Nanobody swaps against a stress-response A/B barrel protein

Target, a stress-response A/B barrel domain-containing protein from Bacteroidia: MIKHIAMFKFKAFDSAEEKEKYHNRLQNAFDGLEEKIPEIKFLQIGFDQLHSDASFDFIVNVDIENMDALPLYANHPEHLKAVSIVKEMVAERKVIDYEF

Starting nanobody: QVQLVESGGGSVQAGGSLRLSCAASGNTFSDADMGWFRQAPGKEREGVAALTSNGDNTYYADSVKGRFTVSLDNAKNTVYLQMNSLKPEDTALYYCAATFNWFGDLEPDPYVKYYWGQGTQVTVSA

Predicted structure:
């Protein structure tokens, strides 16, 4: 099993309303993605609650069956739709990948 | 389907300038990260410059920092590479690349799908 974790820091939002609308679009984009992409064995997203100087804003946590399945997930059209929404506000992205 | 067409290559003397263009066509291209790579004869392909789709982050190889500038014209679906103060060691075949995933730094991720142009030759004479 491969753990893939991506963390994102967003650009400043113009308003709390725009932030809320964007968060809802992200939730909708990732909701049920594991049913559309067979290689996903676990999927969870999260929005940061701490808001510290060290905090990022958004996390995607996914388990992929193995290394051979990783490109099938990464390049899947449904995954890329979600990526396009994240790209709208991303300022910084960090990732880690490991086998377990 | 994504198609990338490079132009603007040619021959110049050292110290000269060239501007490469990469016109992109396809479905939704405004969401793609774009970059430039180069390959000299007998060498491995290396990353030169990259730009995230939102235009906020640029990356440059150390060998070109301060001399090359990557930019994007979203209205024309075109990425540019302005190359100034050219040196003979800049001689290479220059490729445009795009991905709907993430460019990280200048090394292609082996798990990510990239679209490649055919390349445009840049030759810098002493």
């Amino acid at each position: 099993m491969i753990k893939h974790i991506a963390m994102f820091k967003f650009k400043a939002f113009d308003s709390a309303e725009e932030k809320e609308k964007y968060h809802n679009r992200l939730q909708n984009a990732f909701d049920g993605l594991e049913e559309k992409i067979p290689e996903i064995k676990f999927l969870q997203i999260g929005f940061d609650q701490l808001h510290s100087d060290a905090s990022f804003d958004f996390i995607v946590n996914v388990d992929i069956e193995n290394m051979d399945a990783l490109p099938l997930y990464a390049n899947h059209p449904e995954h890329l739709k979600a990526v396009s929404i994240v790209k709208e506000m991303v300022a910084e992205r960090k990732v880690i990948d490991y086998e377990f | 389907q994504v198609q990338l067409v490079e132009s603007g290559g040619g021959s110049v003397q050292a110290g000269g300038s060239l501007r490469l263009s990469c016109a992109a066509s396809g479905n939704t291209f405004s969401d793609a990260d774009m970059g430039w790579f180069r390959q000299a004869p007998g060498k491995e392909r290396e990353g030169v410059a990259a730009l995230t789709s939102n235009g906020d982050n640029t990356y440059y190889a150390d060998s070109v920092k301060g001399r090359f500038t990557v930019s994007l014209d979203n209205a024309k679906n075109t990425v540019y590479l302005q190359m100034n103060s050219l040196k003979p060691e800049d001689t290479a075949l220059y490729y445009c690349a795009a991905t709907f995933n993430w460019f990280g730094d200048l090394e292609p991720d082996p798990y990510v799908k990239y679209y490649w142009g055919q390349g445009t030759q840049v030759t810098v004479s002493a």

The site ran along the target's helices from Leu70 to Glu88 and onto nearby strands bearing Phe8 and Arg93. The binder met it with CDR1 (Asp31, Asp33), CDR2 (Asn54, Asp56, Asn57) and CDR3 residues between Phe100 and Lys113. All structures and binding outcomes here were computed, and none was measured.

The first mutant carried N101D and Y111F. Binder Asn101 had touched target Leu80 and hydrogen-bonded with Lys87 and the Ala74 backbone, while binder Tyr111 had rested on target Met67, Leu70 and Pro71. The swaps left the predicted hold looser, and the parent sequence stayed. No reliable pose emerged. Aspartate lacks asparagine's side-chain hydrogen-bond donor, which may have mattered, but either swap could have been responsible.

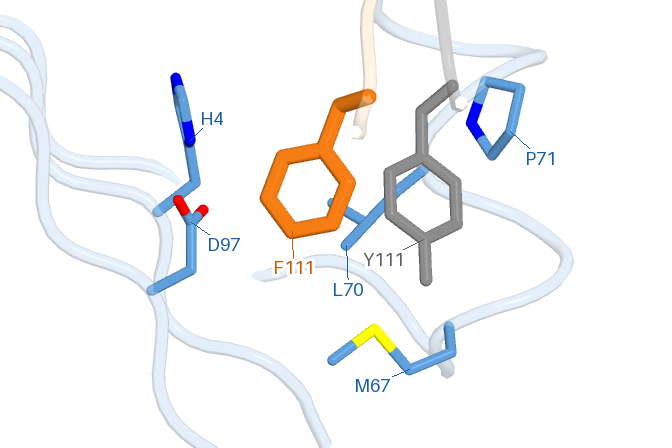
Y111F near target Met67, Leu70 and Pro71, with the old side chain gray, the new one orange and target residues blue. These views use one predicted model apiece and draw its polar contacts as dashes; a bond that most other predictions lack is treated as absent in the text.

D109E and V112I changed a binder aspartate with no lasting contact and a valine that grazed target Asn75. Modelled engagement intensified, and this mutant became the parent sequence. Binder Glu109 formed a salt bridge with target Arg93, plausibly through its longer reach, while binder Ile112 still only grazed. Elsewhere, binder Tyr111 gained target His4 and Ala74, although binder Asp31 and Phe100 lost contacts.

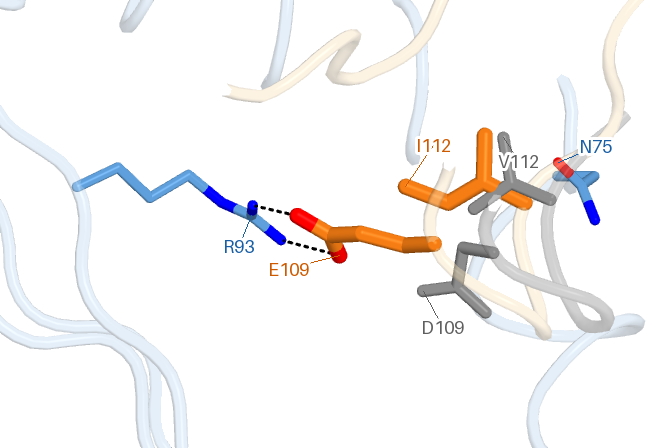
D109E and V112I with target Asn75 and Arg93.

W102G came with I112K. Binder Trp102 had nestled among target Phe8, Val83, Val86, Lys87, Val90 and Arg93, whereas the isoleucine was peripheral. All told, the mutant was predicted to bind far more weakly and was dropped. It could not be placed reliably, but glycine presumably left that largely hydrophobic pocket empty.

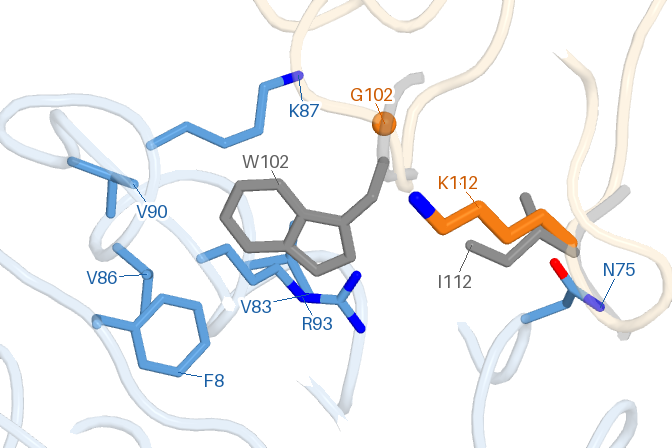
W102G and I112K with target Phe8, Asn75, Val83, Val86 and Lys87.

N54T and F100I replaced binder residues that had both hydrogen-bonded with target Lys87, the asparagine to its backbone and the phenylalanine through its own. In the model, the binder appeared to bind less tightly, so neither swap was kept. Both bonds disappeared, and new packing of binder Ile100 on target Leu80 apparently did not compensate.

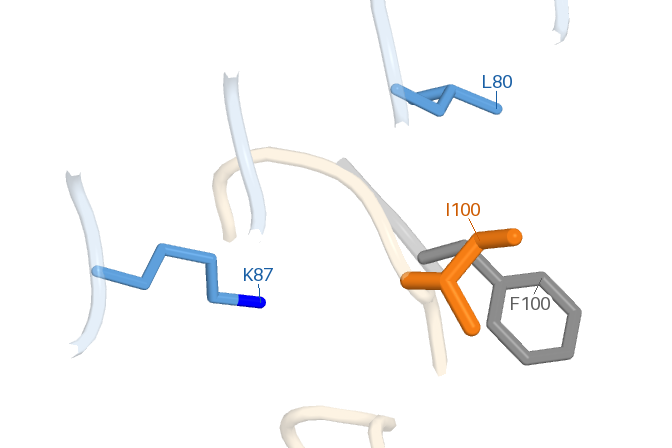
F100I with target Leu80 and Lys87.

W102Y and Y111A shrank the binder's tryptophan in the pocket and its tyrosine on target His4, Leu70, Pro71 and Ala74. Our model estimated that the pair boosted binding, and it entered the parent sequence. Binder Tyr102 kept the pocket contacts except target Val90. Binder Ala111 kept target Leu70, Pro71 and a backbone hydrogen bond to Asn75. Tyrosine may have fitted the pocket more comfortably, but the contacts did not explain the gain.

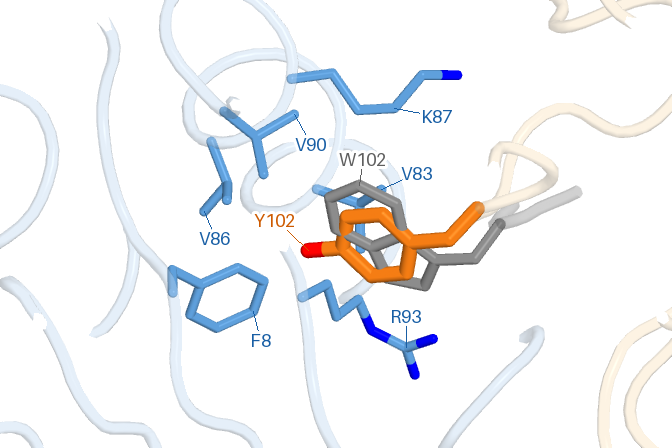
W102Y among target Phe8, Val83, Val86, Val90 and Arg93.

The next mutant combined F103M and D105G, at binder positions without stable target contacts, with A111Y, where alanine had touched target Leu70 and Pro71. The computed hold tightened, and all three swaps were carried forward. Binder Tyr111 recovered target His4 and Ala74 and hydrogen-bonded to Arg93, while binder Asp56 gained packing on target Lys11. The tyrosine's ring and hydroxyl offered the simplest explanation, though the other swaps might have helped shape the loop.

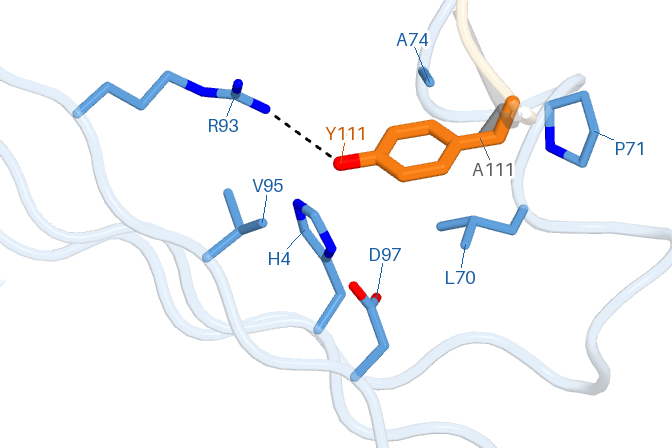
A111Y with target His4, Leu70, Pro71, Ala74 and Arg93.

N54E and Y102L altered the binder's asparagine on the target Lys87 backbone and its pocket tyrosine. Predicted engagement waned sharply, and the parent sequence stood. Binder Glu54 lost the hydrogen bond, and binder Leu102 no longer reached target Val83 or Val86. Hydrophobicity without a ring's reach seemed insufficient, although the swaps were not separated.

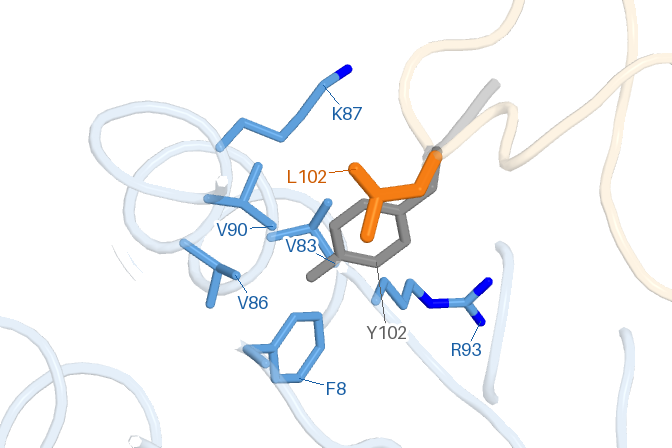
Y102L among target Phe8, Val83, Val86, Lys87 and Arg93.

Y102F and Y111W exchanged the binder's tyrosines in the pocket and beside target His4 for other aromatics. Overall, this mutant was expected to bind more weakly and was set aside. Binder Phe102 kept the same partners, but binder Trp111 lost target His4, Ala74 and the hydrogen bond to Arg93. That suggested a poorer fit for the larger ring, which added CDR2 bonds to the target backbone at Val90 and Ala91 did not offset.

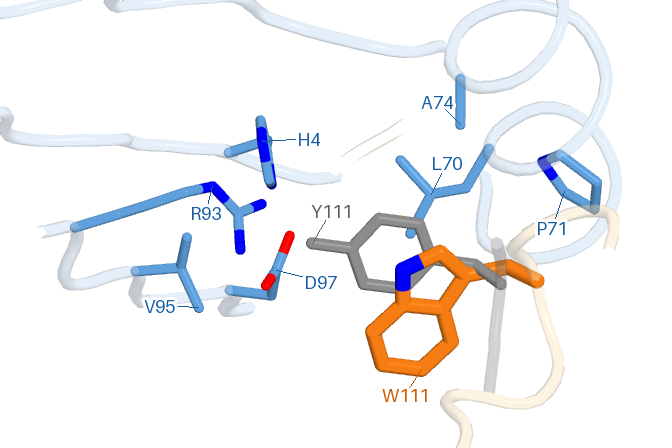
Y111W with target His4, Leu70, Pro71, Ala74 and Arg93.

N54K and Y102T again replaced the binder's asparagine at target Lys87 and its pocket tyrosine. The modelled binder appeared to bind less tightly, and the swaps were discarded. Binder Lys54 only brushed target Lys87 and Glu88. Binder Thr102 retained target Lys87 and Arg93 but was probably too short to reach Phe8 and the valines.

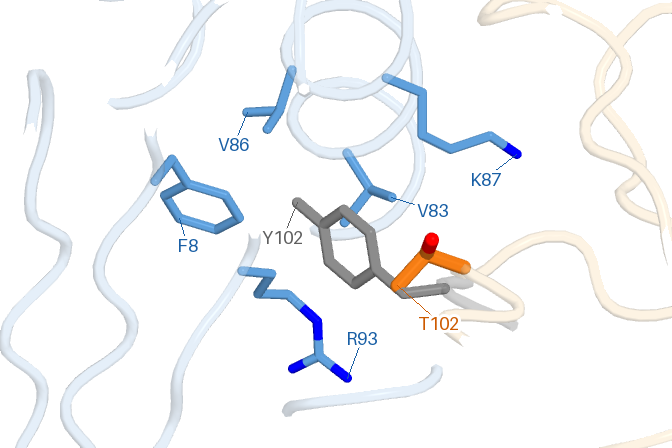
Y102T among target Phe8, Val83, Val86, Lys87 and Arg93.

F100Q and Y102N changed the binder phenylalanine whose backbone bonded to target Lys87, along with the pocket tyrosine. Our model estimated greatly diminished binding, leaving the parent sequence in place. Binder Gln100 kept that bond and added target Leu80, but binder Asn102 packed only against target Arg93. The vacated pocket was the likelier cause.

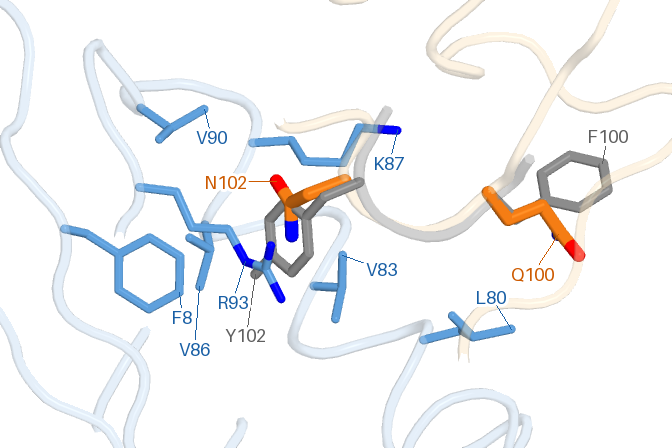
F100Q and Y102N with target Phe8, Leu80, Val83, Lys87 and Arg93.

N101Y, Y111E and I112Q came together. The binder's asparagine had engaged target Ala74, Leu80 and Lys87, its tyrosine had covered the target's Leu70 patch, and its isoleucine had skimmed target Asn75 and Arg93. The predicted hold became far looser, and the mutant was dropped. With no dependable pose, crowding at binder position 101 and charge against a hydrophobic patch remained conjectures.

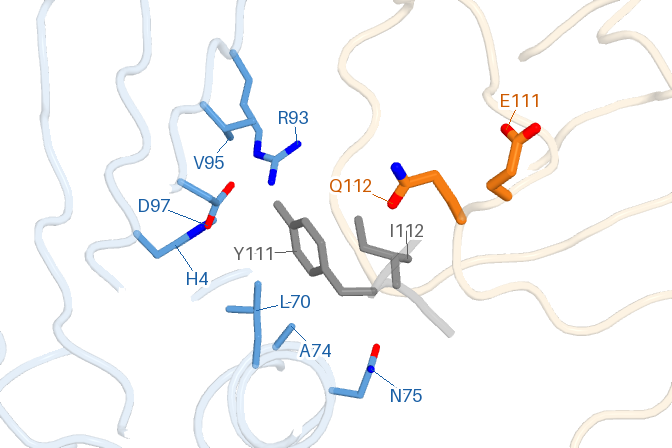
Y111E and I112Q laid onto the parent's pose, with target His4, Leu70, Asn75 and Arg93.

N101T, Y102W and I112L changed the binder's asparagine on target Ala74 and Leu80, its pocket tyrosine and its peripheral isoleucine. Computed engagement fell steeply, and none was retained. Binder Thr101 kept only its backbone bond to target Lys87, while binder Trp102 filled the pocket and Leu112 stayed marginal. Since tryptophan had served in earlier parents, losing the asparagine's contacts probably contributed.

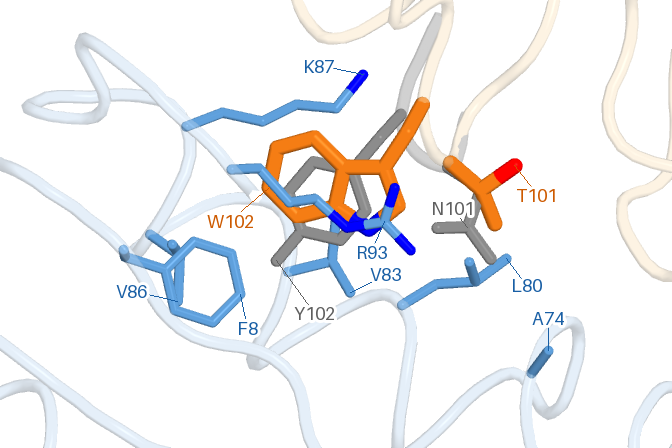
N101T and Y102W with target Phe8, Ala74, Leu80 and Lys87.

Y102T was then paired with K113L, replacing the pocket tyrosine and a binder lysine that had lain against target Asn75 and bonded to it through the backbone. All told, the mutant was predicted to bind much more weakly and was not kept. No trustworthy pose showed whether losing the lysine compounded a presumably underfilled pocket.

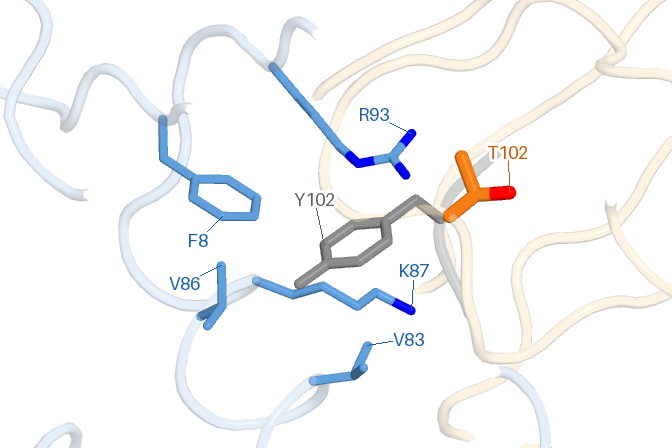
Y102T with target Phe8, Val83, Val86, Lys87 and Arg93.

D33Y and F100W both involved target Lys87, which had formed a salt bridge with binder Asp33 and a hydrogen bond with the backbone of binder Phe100. In the prediction, the binder appeared to bind far less tightly, so the parent sequence remained. Its placement was uncertain, with lost charge pairing and added bulk both plausible causes.

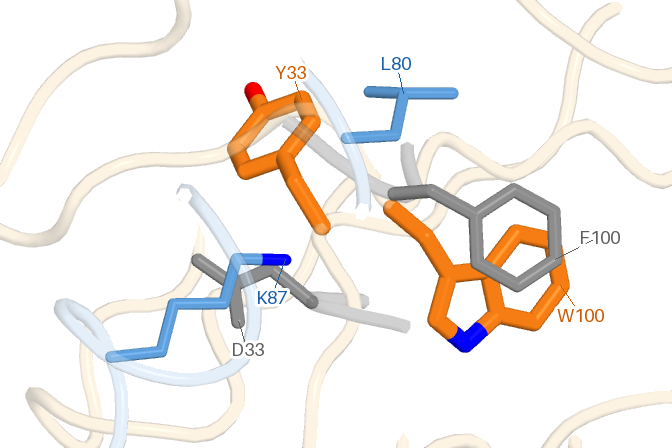
D33Y and F100W with target Leu80 and Lys87.

N54Y and Y102N replaced the binder's asparagine on the target Lys87 backbone and its tyrosine in the pocket. Our model estimated that they diminished binding greatly, and they were discarded. Binder Tyr54 traded the hydrogen bond for packing on target Lys87 and Glu88, while binder Asn102 again held only target Arg93. A ring elsewhere apparently could not replace one in the pocket.

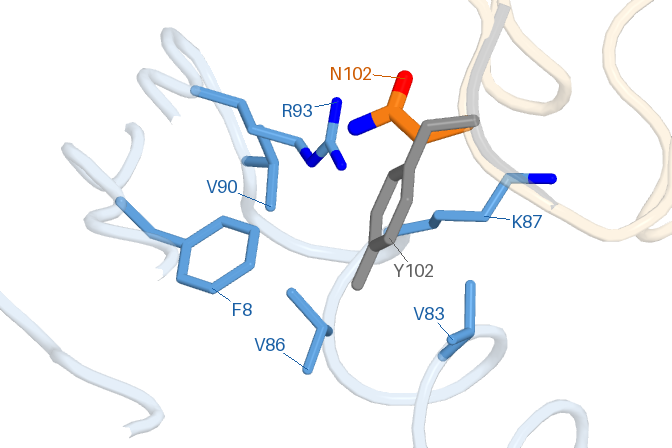
Y102N among target Phe8, Val83, Val86, Lys87 and Arg93.

D33M and Y111W changed the binder's aspartate paired with target Lys87 and its tyrosine bonded to target Arg93. They left the predicted hold much looser and were not adopted. No credible pose resulted. Y111W had accompanied a milder decline earlier, which hinted that the missing salt bridge mattered.

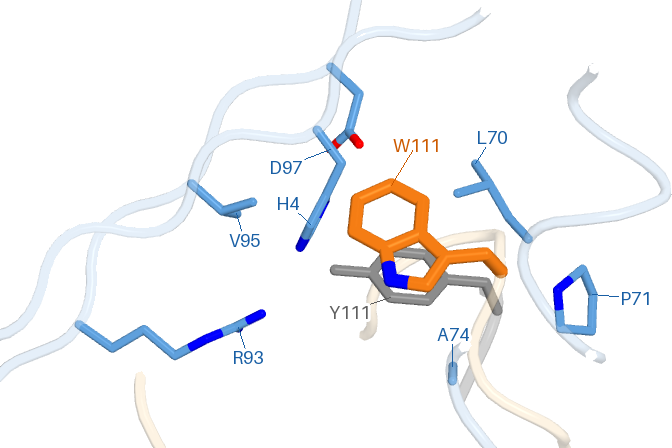
Y111W with target His4, Leu70, Pro71, Ala74 and Arg93.

The best design carried W102Y, F103M, D105G, D109E and V112I, and was predicted to bind far better than the start, with a confidently modelled interface: QVQLVESGGGSVQAGGSLRLSCAASGNTFSDADMGWFRQAPGKEREGVAALTSNGDNTYYADSVKGRFTVSLDNAKNTVYLQMNSLKPEDTALYYCAATFNYMGGLEPEPYIKYYWGQGTQVTVSA

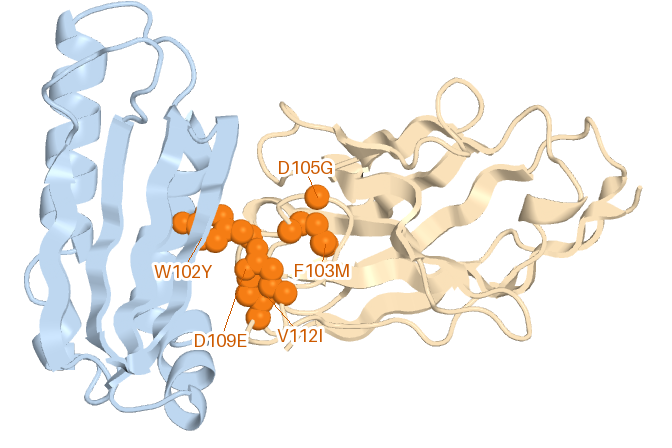
The final complex, with the target pale blue, the binder pale orange and side chains differing from the start as orange spheres.

The predictions favored an aromatic ring at binder position 102, tyrosine in the best design, reaching target Phe8, Val83 and Val86. Around target Lys87, they favored a negative charge at binder position 33 and compact hydrogen-bonding asparagines at 54 and 101. Target Arg93 was best served by binder Glu109 and Tyr111, whose ring also covered the target's Leu70 patch, although alanine was tolerated there. Binder Asp56 paired with target Lys11, and binder Lys113 held target Asn75. Because swaps always came in groups, these preferences remained inferences. The changes to avoid were small or aliphatic residues at binder position 102, tryptophan or glutamate at 111, and loss of the binder's polar partners for target Lys87.